User: What chemical problem does this site on Macaca fascicularis protein yippee-like 5 pose for an antibody?

Target: MGRIFLDHIGGTRLFSCANCDAILTNRSELISTRFTGATGRAFLFNKVVNLQYSEVQDRVMLTGRHMVRDVSCKNCNSKLGWIYEFATEDSQRYKEGRVILERALVRESEGFEEHVPSDNS

Starting Fv: VH: EVQLVQSGAEVKKPGASVKVSCKASGYTFTNYFMHWVRQAPGQGLEWIGGINPKYDYKFYRRKFQGRVTMTADTSTSTVYMELSSLRSEDTAVYYCARLSGGGGLDLDYWGQGTLVTVSS VL: DVQVTQSPSSLSASVGDRVTITCRSSQSDDFLSDLDDLSWYLHKPGKAPQLLIYEASKRASGVPDRFSGSGSGTDFTLTISSLQPEDFATYYCQQEFSNEYTFGQGTKVEIK

In silico complex, binder last:
Amino acid sequence: MGRIFLDHIGGTRLFSCANCDAILTNRSELISTRFTGATGRAFLFNKVVNLQYSEVQDRVMLTGRHMVRDVSCKNCNSKLGWIYEFATEDSQRYKEGRVILERALVRESEGFEEHVPSDNS
Amino acid sequence: EVQLVQSGAEVKKPGASVKVSCKASGYTFTNYFMHWVRQAPGQGLEWIGGINPKYDYKFYRRKFQGRVTMTADTSTSTVYMELSSLRSEDTAVYYCARLSGGGGLDLDYWGQGTLVTVSS
Amino acid sequence: DVQVTQSPSSLSASVGDRVTITCRSSQSDDFLSDLDDLSWYLHKPGKAPQLLIYEASKRASGVPDRFSGSGSGTDFTLTISSLQPEDFATYYCQQEFSNEYTFGQGTKVEIK
Repeated sequence: MGRIFLDHIGGTRLFSCANCDAILTNRSELISTRFTGATGRAFLFNKVVNLQYSEVQDRVMLTGRHMVRDVSCKNCNSKLGWIYEFATEDSQRYKEGRVILERALVRESEGFEEHVPSDNS
Repeated sequence: EVQLVQSGAEVKKPGASVKVSCKASGYTFTNYFMHWVRQAPGQGLEWIGGINPKYDYKFYRRKFQGRVTMTADTSTSTVYMELSSLRSEDTAVYYCARLSGGGGLDLDYWGQGTLVTVSS
Repeated sequence: DVQVTQSPSSLSASVGDRVTITCRSSQSDDFLSDLDDLSWYLHKPGKAPQLLIYEASKRASGVPDRFSGSGSGTDFTLTISSLQPEDFATYYCQQEFSNEYTFGQGTKVEIK
């Protein structure tokens, strides 16, 4: 059995694949929560690791025509969202090179640091 | 002009099932989730569940799991909600409602409602 | 289960009054602490509910400017700046957490 080499992104407040727990990204990479995927709410991230990519697809969205690739977990092949390769509209170009992860397909964790209320003294 | 037109009122006995339809027009049906919300007499609005017609992805409020089934027919732009094992407390007006697009979490257009009466 | 509680449950007011309705959530979306996904609806007997406010403060199309929303986190407010006869209705707030949509219990506004 071969092992899949998984990258590490660091940080706290991690997001992992809901199916296999491979680490994908963290909260500091989150750009926007105002997206909708197949399963409901979806999140736009600046950088995500441990992904596999489909071929480029032409996709017409409410915000215009985009070129995207579906992304899936590198470790377990579960579908997770998509990456924007190109946006036709100038107002949408901030998405290019950035990844959507569907909230239902990822799991949030606290990372290694837990918050302790500072007002307990 | 978005329109959601629901099927007519139903009267059922306890233990039966009811299937309510919601036909959508005036927009691209597969681009929006459809939700179902009900209101029993004297009560507030209660969310039941939702469906993504494009991917046939469904999710239900926990209390309805096992009793509710939502389906979509993209050829007729129609969603259906079936509620089984009916009880008197299921008497309500049932609404379909479209989830706004663009990452919104608001229900922007509503059907006219379907009264389902469950009586012994 | 997330609960969304409205206050008051009912009120009576005169035409021209300023009316304030509050909505409190039992859970804040810590992941989205600076974003507000709360919606307000108007519901009259025999009619479908009507979206008034989305994203806590944005008016839906066609909604008069006397309706305004505010708030963030767990505490939200709907304000009707000058109540009109057509504003008697039950008002509901609604939020979403993890694909579960939750309505407040409603606030019935009666015109004297």

Reply: The site is mostly loops, mixing charged arginines with exposed backbone and nonpolar side chains, so a binder must compensate for the water it strips from polar groups. All structures and outcomes here are computed, not measured. Numbering is sequential along each chain.

User: Heavy-chain Asn52 hydrogen-bonds to the target's Ala38 backbone, and light-chain Asp37 forms salt bridges with target Arg34 and Arg41. Is N52Y with D37Y favourable or unfavourable?

Reply: Strongly unfavourable, by prediction. Neither tyrosine can be placed reliably. Bulky rings probably disrupt these short polar links, though their separate effects are unknown.

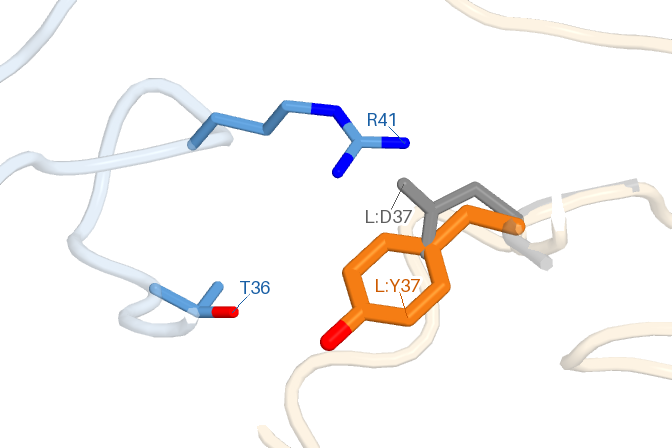
Light-chain D37Y near target Thr36 and Arg41, with the old binder overlaid on the new pose, the old side chain gray, the new orange and target residues blue. In every panel, a dashed line is a polar contact in that particular model; the description keeps to bonds found in a majority of the models.

User: Heavy-chain Gly103, in CDR-H3, makes a backbone hydrogen bond to target Thr36. Verdict on G103L?

Reply: Detrimental in the model. Leucine lies against target Arg34 and Phe35, and its backbone bonds to Arg41. Heavy-chain Phe33 and Leu105 lose contacts, suggesting the added bulk displaces neighbours.

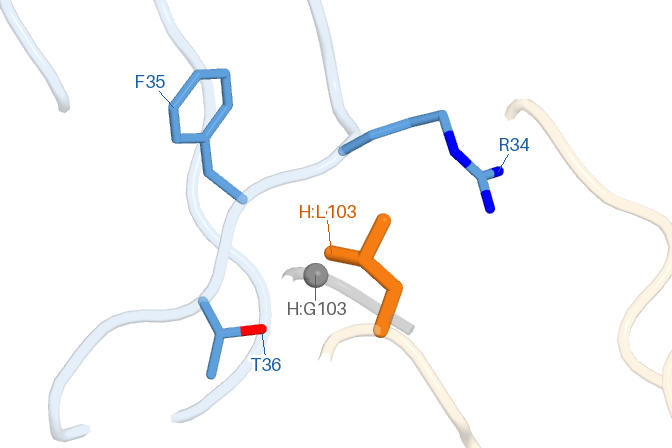
Heavy-chain G103L beside target Arg34, Phe35 and Thr36.

User: Heavy-chain Tyr32 rests on target Leu62, and light-chain Glu55 on target Arg34. Does binding get worse or better with Y32F and E55Q?

Reply: Neither, the prediction suggests. Phenylalanine keeps the Leu62 contact and glutamine hydrogen-bonds to Arg34, while light-chain Asp37 loses its bridge to that arginine. Gains and losses may cancel. The baseline stays.

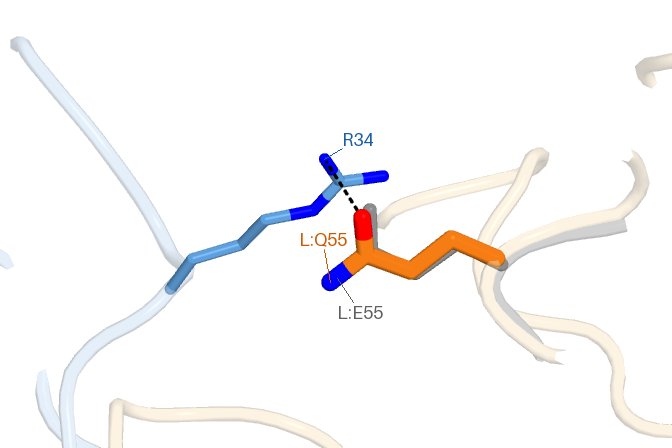
Light-chain E55Q beside target Arg34.

User: Heavy-chain Gly102 grazes target Arg34, Thr36 and Leu62, while light-chain Glu96 forms a salt bridge with target Arg103. How's binding affected by G102W with E96Q?

Reply: Very negatively, as modelled. Tryptophan reaches target Leu62 and Thr63, but glutamine only brushes Arg41, and light-chain Asn99 loses its hydrogen bonds to target Thr39 and Arg103. The new packing apparently cannot replace that polar network.

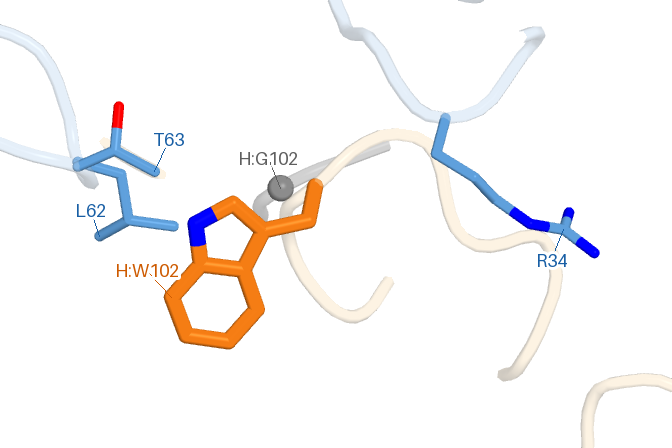
Heavy-chain G102W with target Arg34, Leu62 and Thr63.

User: Heavy-chain Phe33, in CDR-H1, sits against target Thr36, Thr39 and Gly40. Relative to the baseline, would F33W raise or lower binding?

Reply: It is expected to lower it sharply. No dependable pose emerges, so contacts cannot explain why; the larger indole may not fit against this loop.

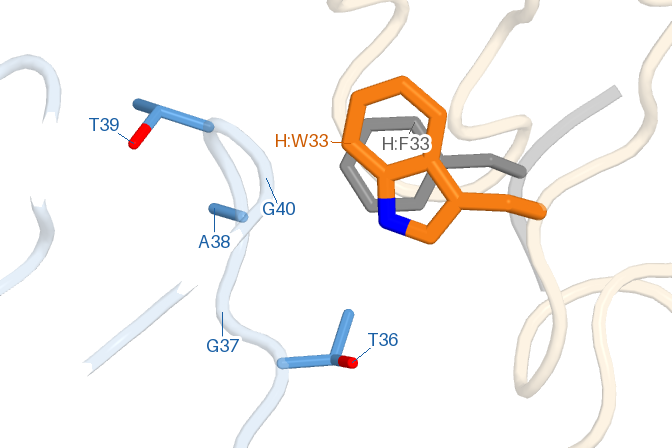
Heavy-chain F33W beside target residues Thr36 through Gly40.

User: Heavy-chain Tyr32 contacts target Leu62, and light-chain Asp36 skims target Arg34. Does Y32L with D36W give the target a stronger partner?

Reply: No, a weaker one is predicted. Leucine scarcely reaches Leu62, tryptophan finds no lasting contact, and heavy-chain Phe33 and Gly103 let go of target Thr36. Losing the ring may matter, but either change could be responsible.

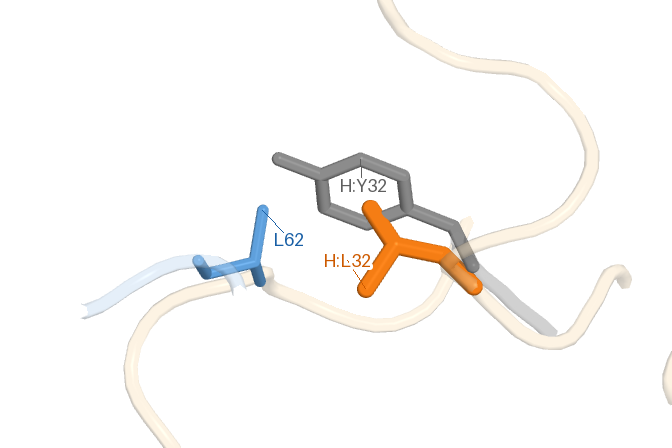
Heavy-chain Y32L beside target Leu62.

User: Light-chain Leu35, in CDR-L1, leans on target Thr33. State whether L35E is favourable or unfavourable.

Reply: Favourable in the prediction, making this variant the baseline. Glutamate hydrogen-bonds to target Ser32 and Thr33, including the Thr33 backbone, and lies against Arg34. A carboxylate probably suits these donors and the nearby positive charge better than a hydrocarbon does.

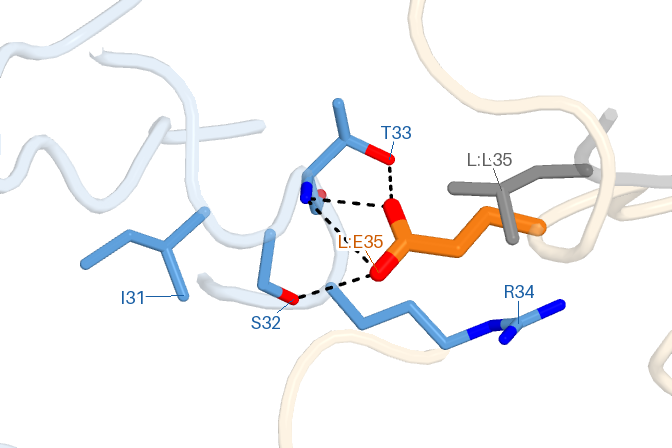
Light-chain L35E with target Ile31, Ser32, Thr33 and Arg34.

User: Heavy-chain Asn52, in CDR-H2, bonds to the target's Ala38 backbone. Verdict on N52L?

Reply: Highly detrimental, as computed, and the pose is uncertain. Leucine is similar in size, but its side chain cannot hydrogen-bond. Together with the tyrosine variant, this suggests a need for a compact polar group.

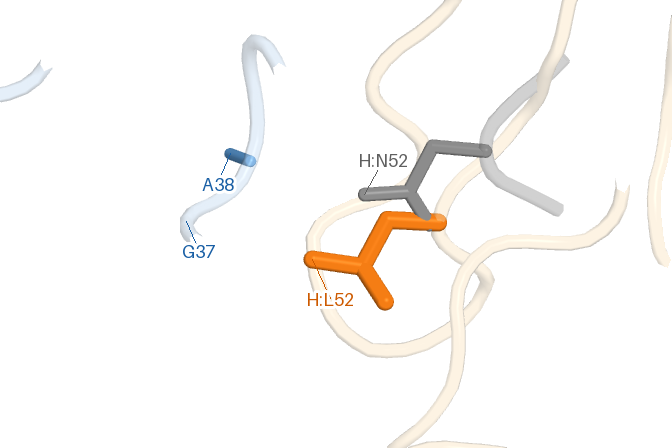
Heavy-chain N52L beside target Gly37 and Ala38.

User: Light-chain Ser98, in CDR-L3, just brushes target Arg103. Is binding worse or better with S98L?

Reply: Most likely neither, by prediction, so serine stays. Leucine settles against Arg103 and light-chain Asp29 gains a salt bridge there, but light-chain Phe31 and Leu32 lose some packing, perhaps offsetting the gain.

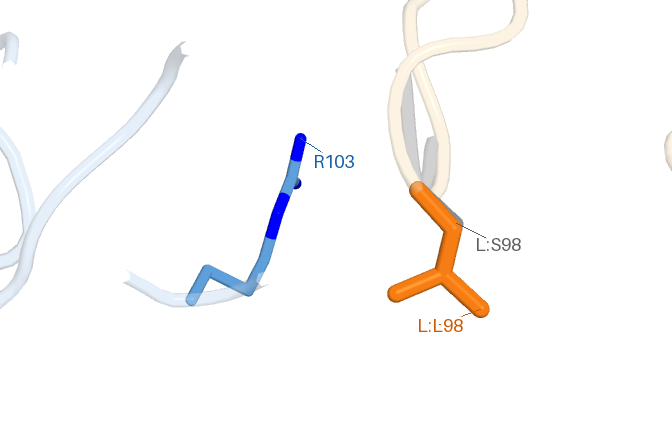
Light-chain S98L beside target Arg103.

User: Light-chain Glu55 and Glu96 now form salt bridges with target Arg34 and Arg103, respectively. How's binding affected by E55Q plus E96Q?

Reply: Negatively, with a large predicted loss. Both bridges disappear, although Gln55 still touches Arg34. Neutral amides probably make poorer partners for these arginines. E96Q appears in two much poorer variants and E55Q also in a neutral one, which casts suspicion on E96Q without isolating it.

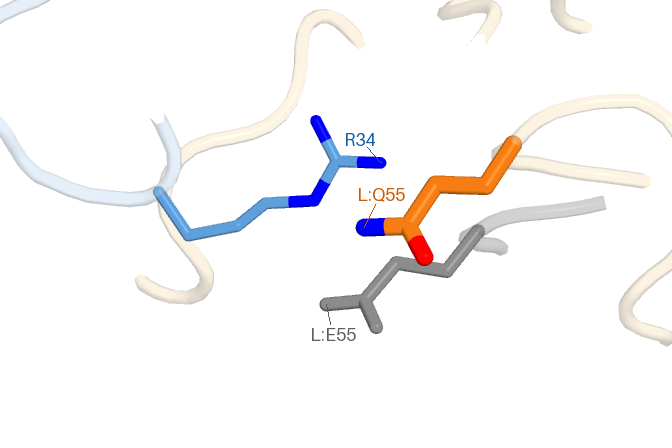
Light-chain E55Q next to target Arg34.

User: Heavy-chain Asn31 touches target Leu62, and light-chain Glu35 hydrogen-bonds to target Ser32 and Thr33. Would N31G with E35L raise or lower binding?

Reply: Lower it, the model suggests. Glycine hardly reaches Leu62, and leucine meets target Thr33 and Arg41 without the hydrogen bonds. This fits the earlier preference for glutamate, though glycine may contribute.

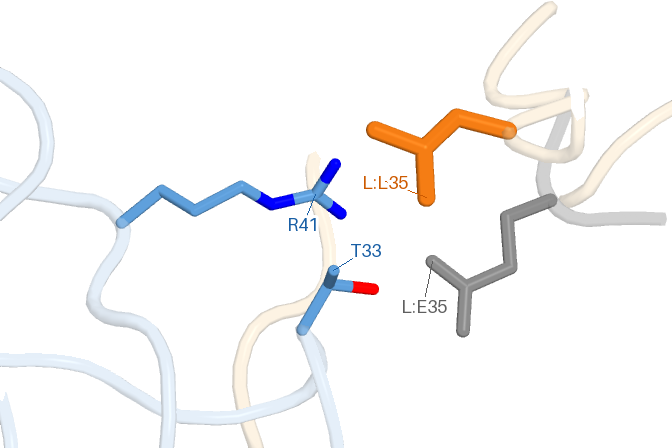
Light-chain E35L near target Thr33 and Arg41, with the old binder overlaid on the new pose.

User: Heavy-chain Asn31 and Tyr32, in CDR-H1, both rest on target Leu62. Do N31L and Y32H make a stronger partner than the baseline?

Reply: Yes, a stronger one is predicted, and both changes carry forward. Each new residue still contacts Leu62, so the contacts alone do not explain the gain. Leucine may better match this nonpolar patch while histidine preserves a ring.

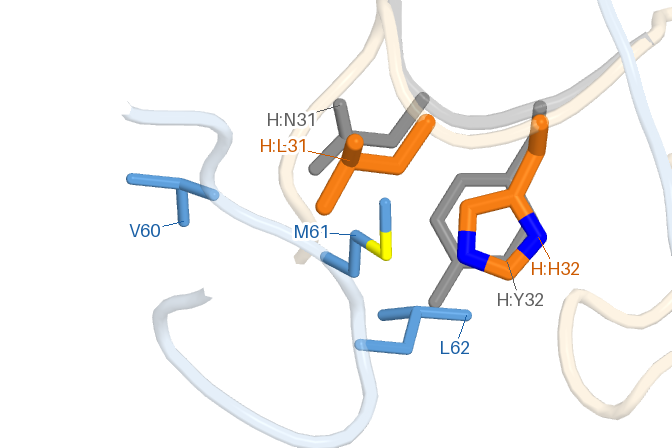
Heavy-chain N31L and Y32H with target Val60, Met61 and Leu62.

User: In this baseline, the heavy-chain Gly103 backbone bonds to target Arg41. Is G103H favourable or unfavourable?

Reply: Unfavourable, as modelled. The backbone bond moves to target Arg34, and light-chain Phe31 loses contacts with target Arg27, Leu30 and Thr33. As with leucine, a side chain here may disturb a loop shape that glycine allows.

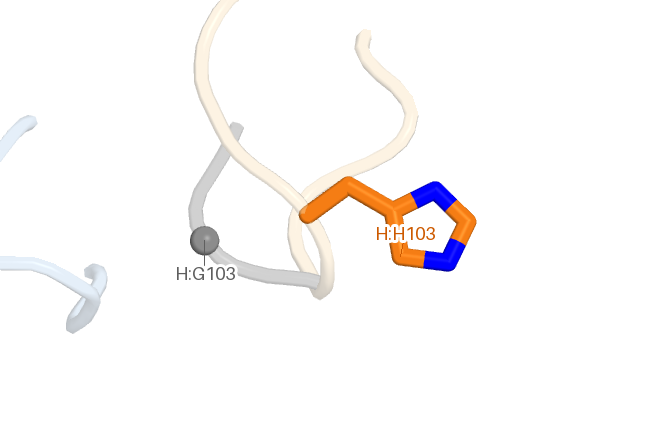
Heavy-chain G103H, with the old binder overlaid on the new pose and no target residue near enough to draw.

User: Heavy-chain Leu105, in CDR-H3, lies against target Arg41, while light-chain Ser33 has no stable target contact. Verdict on L105F with S33L?

Reply: Slightly beneficial by prediction, so both are kept. Phenylalanine stays on Arg41, which gains a salt bridge from light-chain Glu96. The new leucine makes no lasting contact, and light-chain Phe31 loses some packing. An aromatic face may suit arginine's positive charge, but neither change is tested alone.

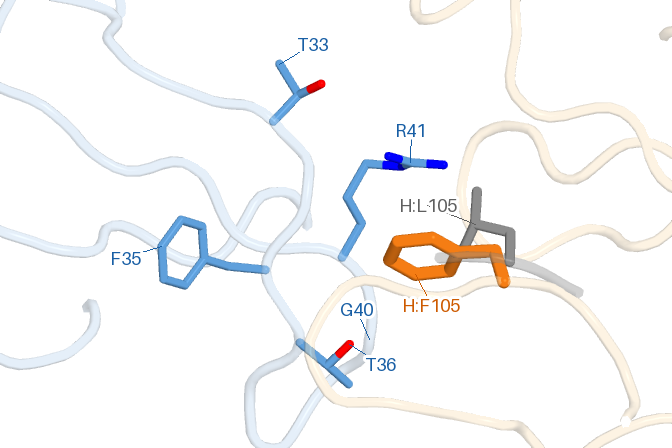
Heavy-chain L105F with target Thr33, Phe35, Thr36, Gly40 and Arg41.

User: Which design ranks best overall?

Reply: The one carrying heavy-chain N31L, Y32H and L105F with light-chain S33L and L35E. It is predicted to bind far better than the start, with a confidently modelled interface.

Sequence: VH: EVQLVQSGAEVKKPGASVKVSCKASGYTFTLHFMHWVRQAPGQGLEWIGGINPKYDYKFYRRKFQGRVTMTADTSTSTVYMELSSLRSEDTAVYYCARLSGGGGFDLDYWGQGTLVTVSS VL: DVQVTQSPSSLSASVGDRVTITCRSSQSDDFLLDEDDLSWYLHKPGKAPQLLIYEASKRASGVPDRFSGSGSGTDFTLTISSLQPEDFATYYCQQEFSNEYTFGQGTKVEIK

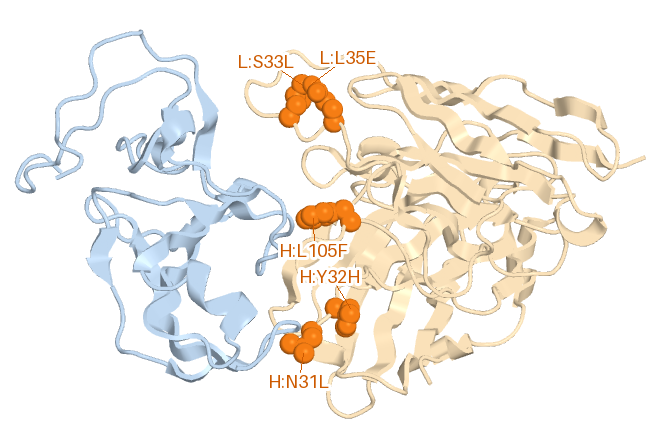
The whole final complex, with the target pale blue, the binder pale orange and side chains that differ from the start as orange spheres.

User: What does this target want from a binder?

Reply: The predictions favour a close fit to the target loop from Thr36 to Gly40: a phenyl ring at heavy-chain 33, a small hydrogen-bonding amide at 52 and glycine at 103. Near target Met61 and Leu62, they favour heavy-chain Leu31 paired with a ring at 32.

Around target Arg34, Arg41 and Arg103, they favour keeping the light-chain acids Asp37, Glu55 and Glu96, although that evidence comes from paired changes. Heavy-chain Phe105 may add a little. Glutamate is preferred to leucine at light-chain 35, even though its hydrogen bonds do not persist in the final model.

They disfavour enlarging heavy-chain Phe33 or Gly103, replacing heavy-chain Asn52 with a bulky or nonpolar residue, and neutralising light-chain Glu55 and Glu96 together.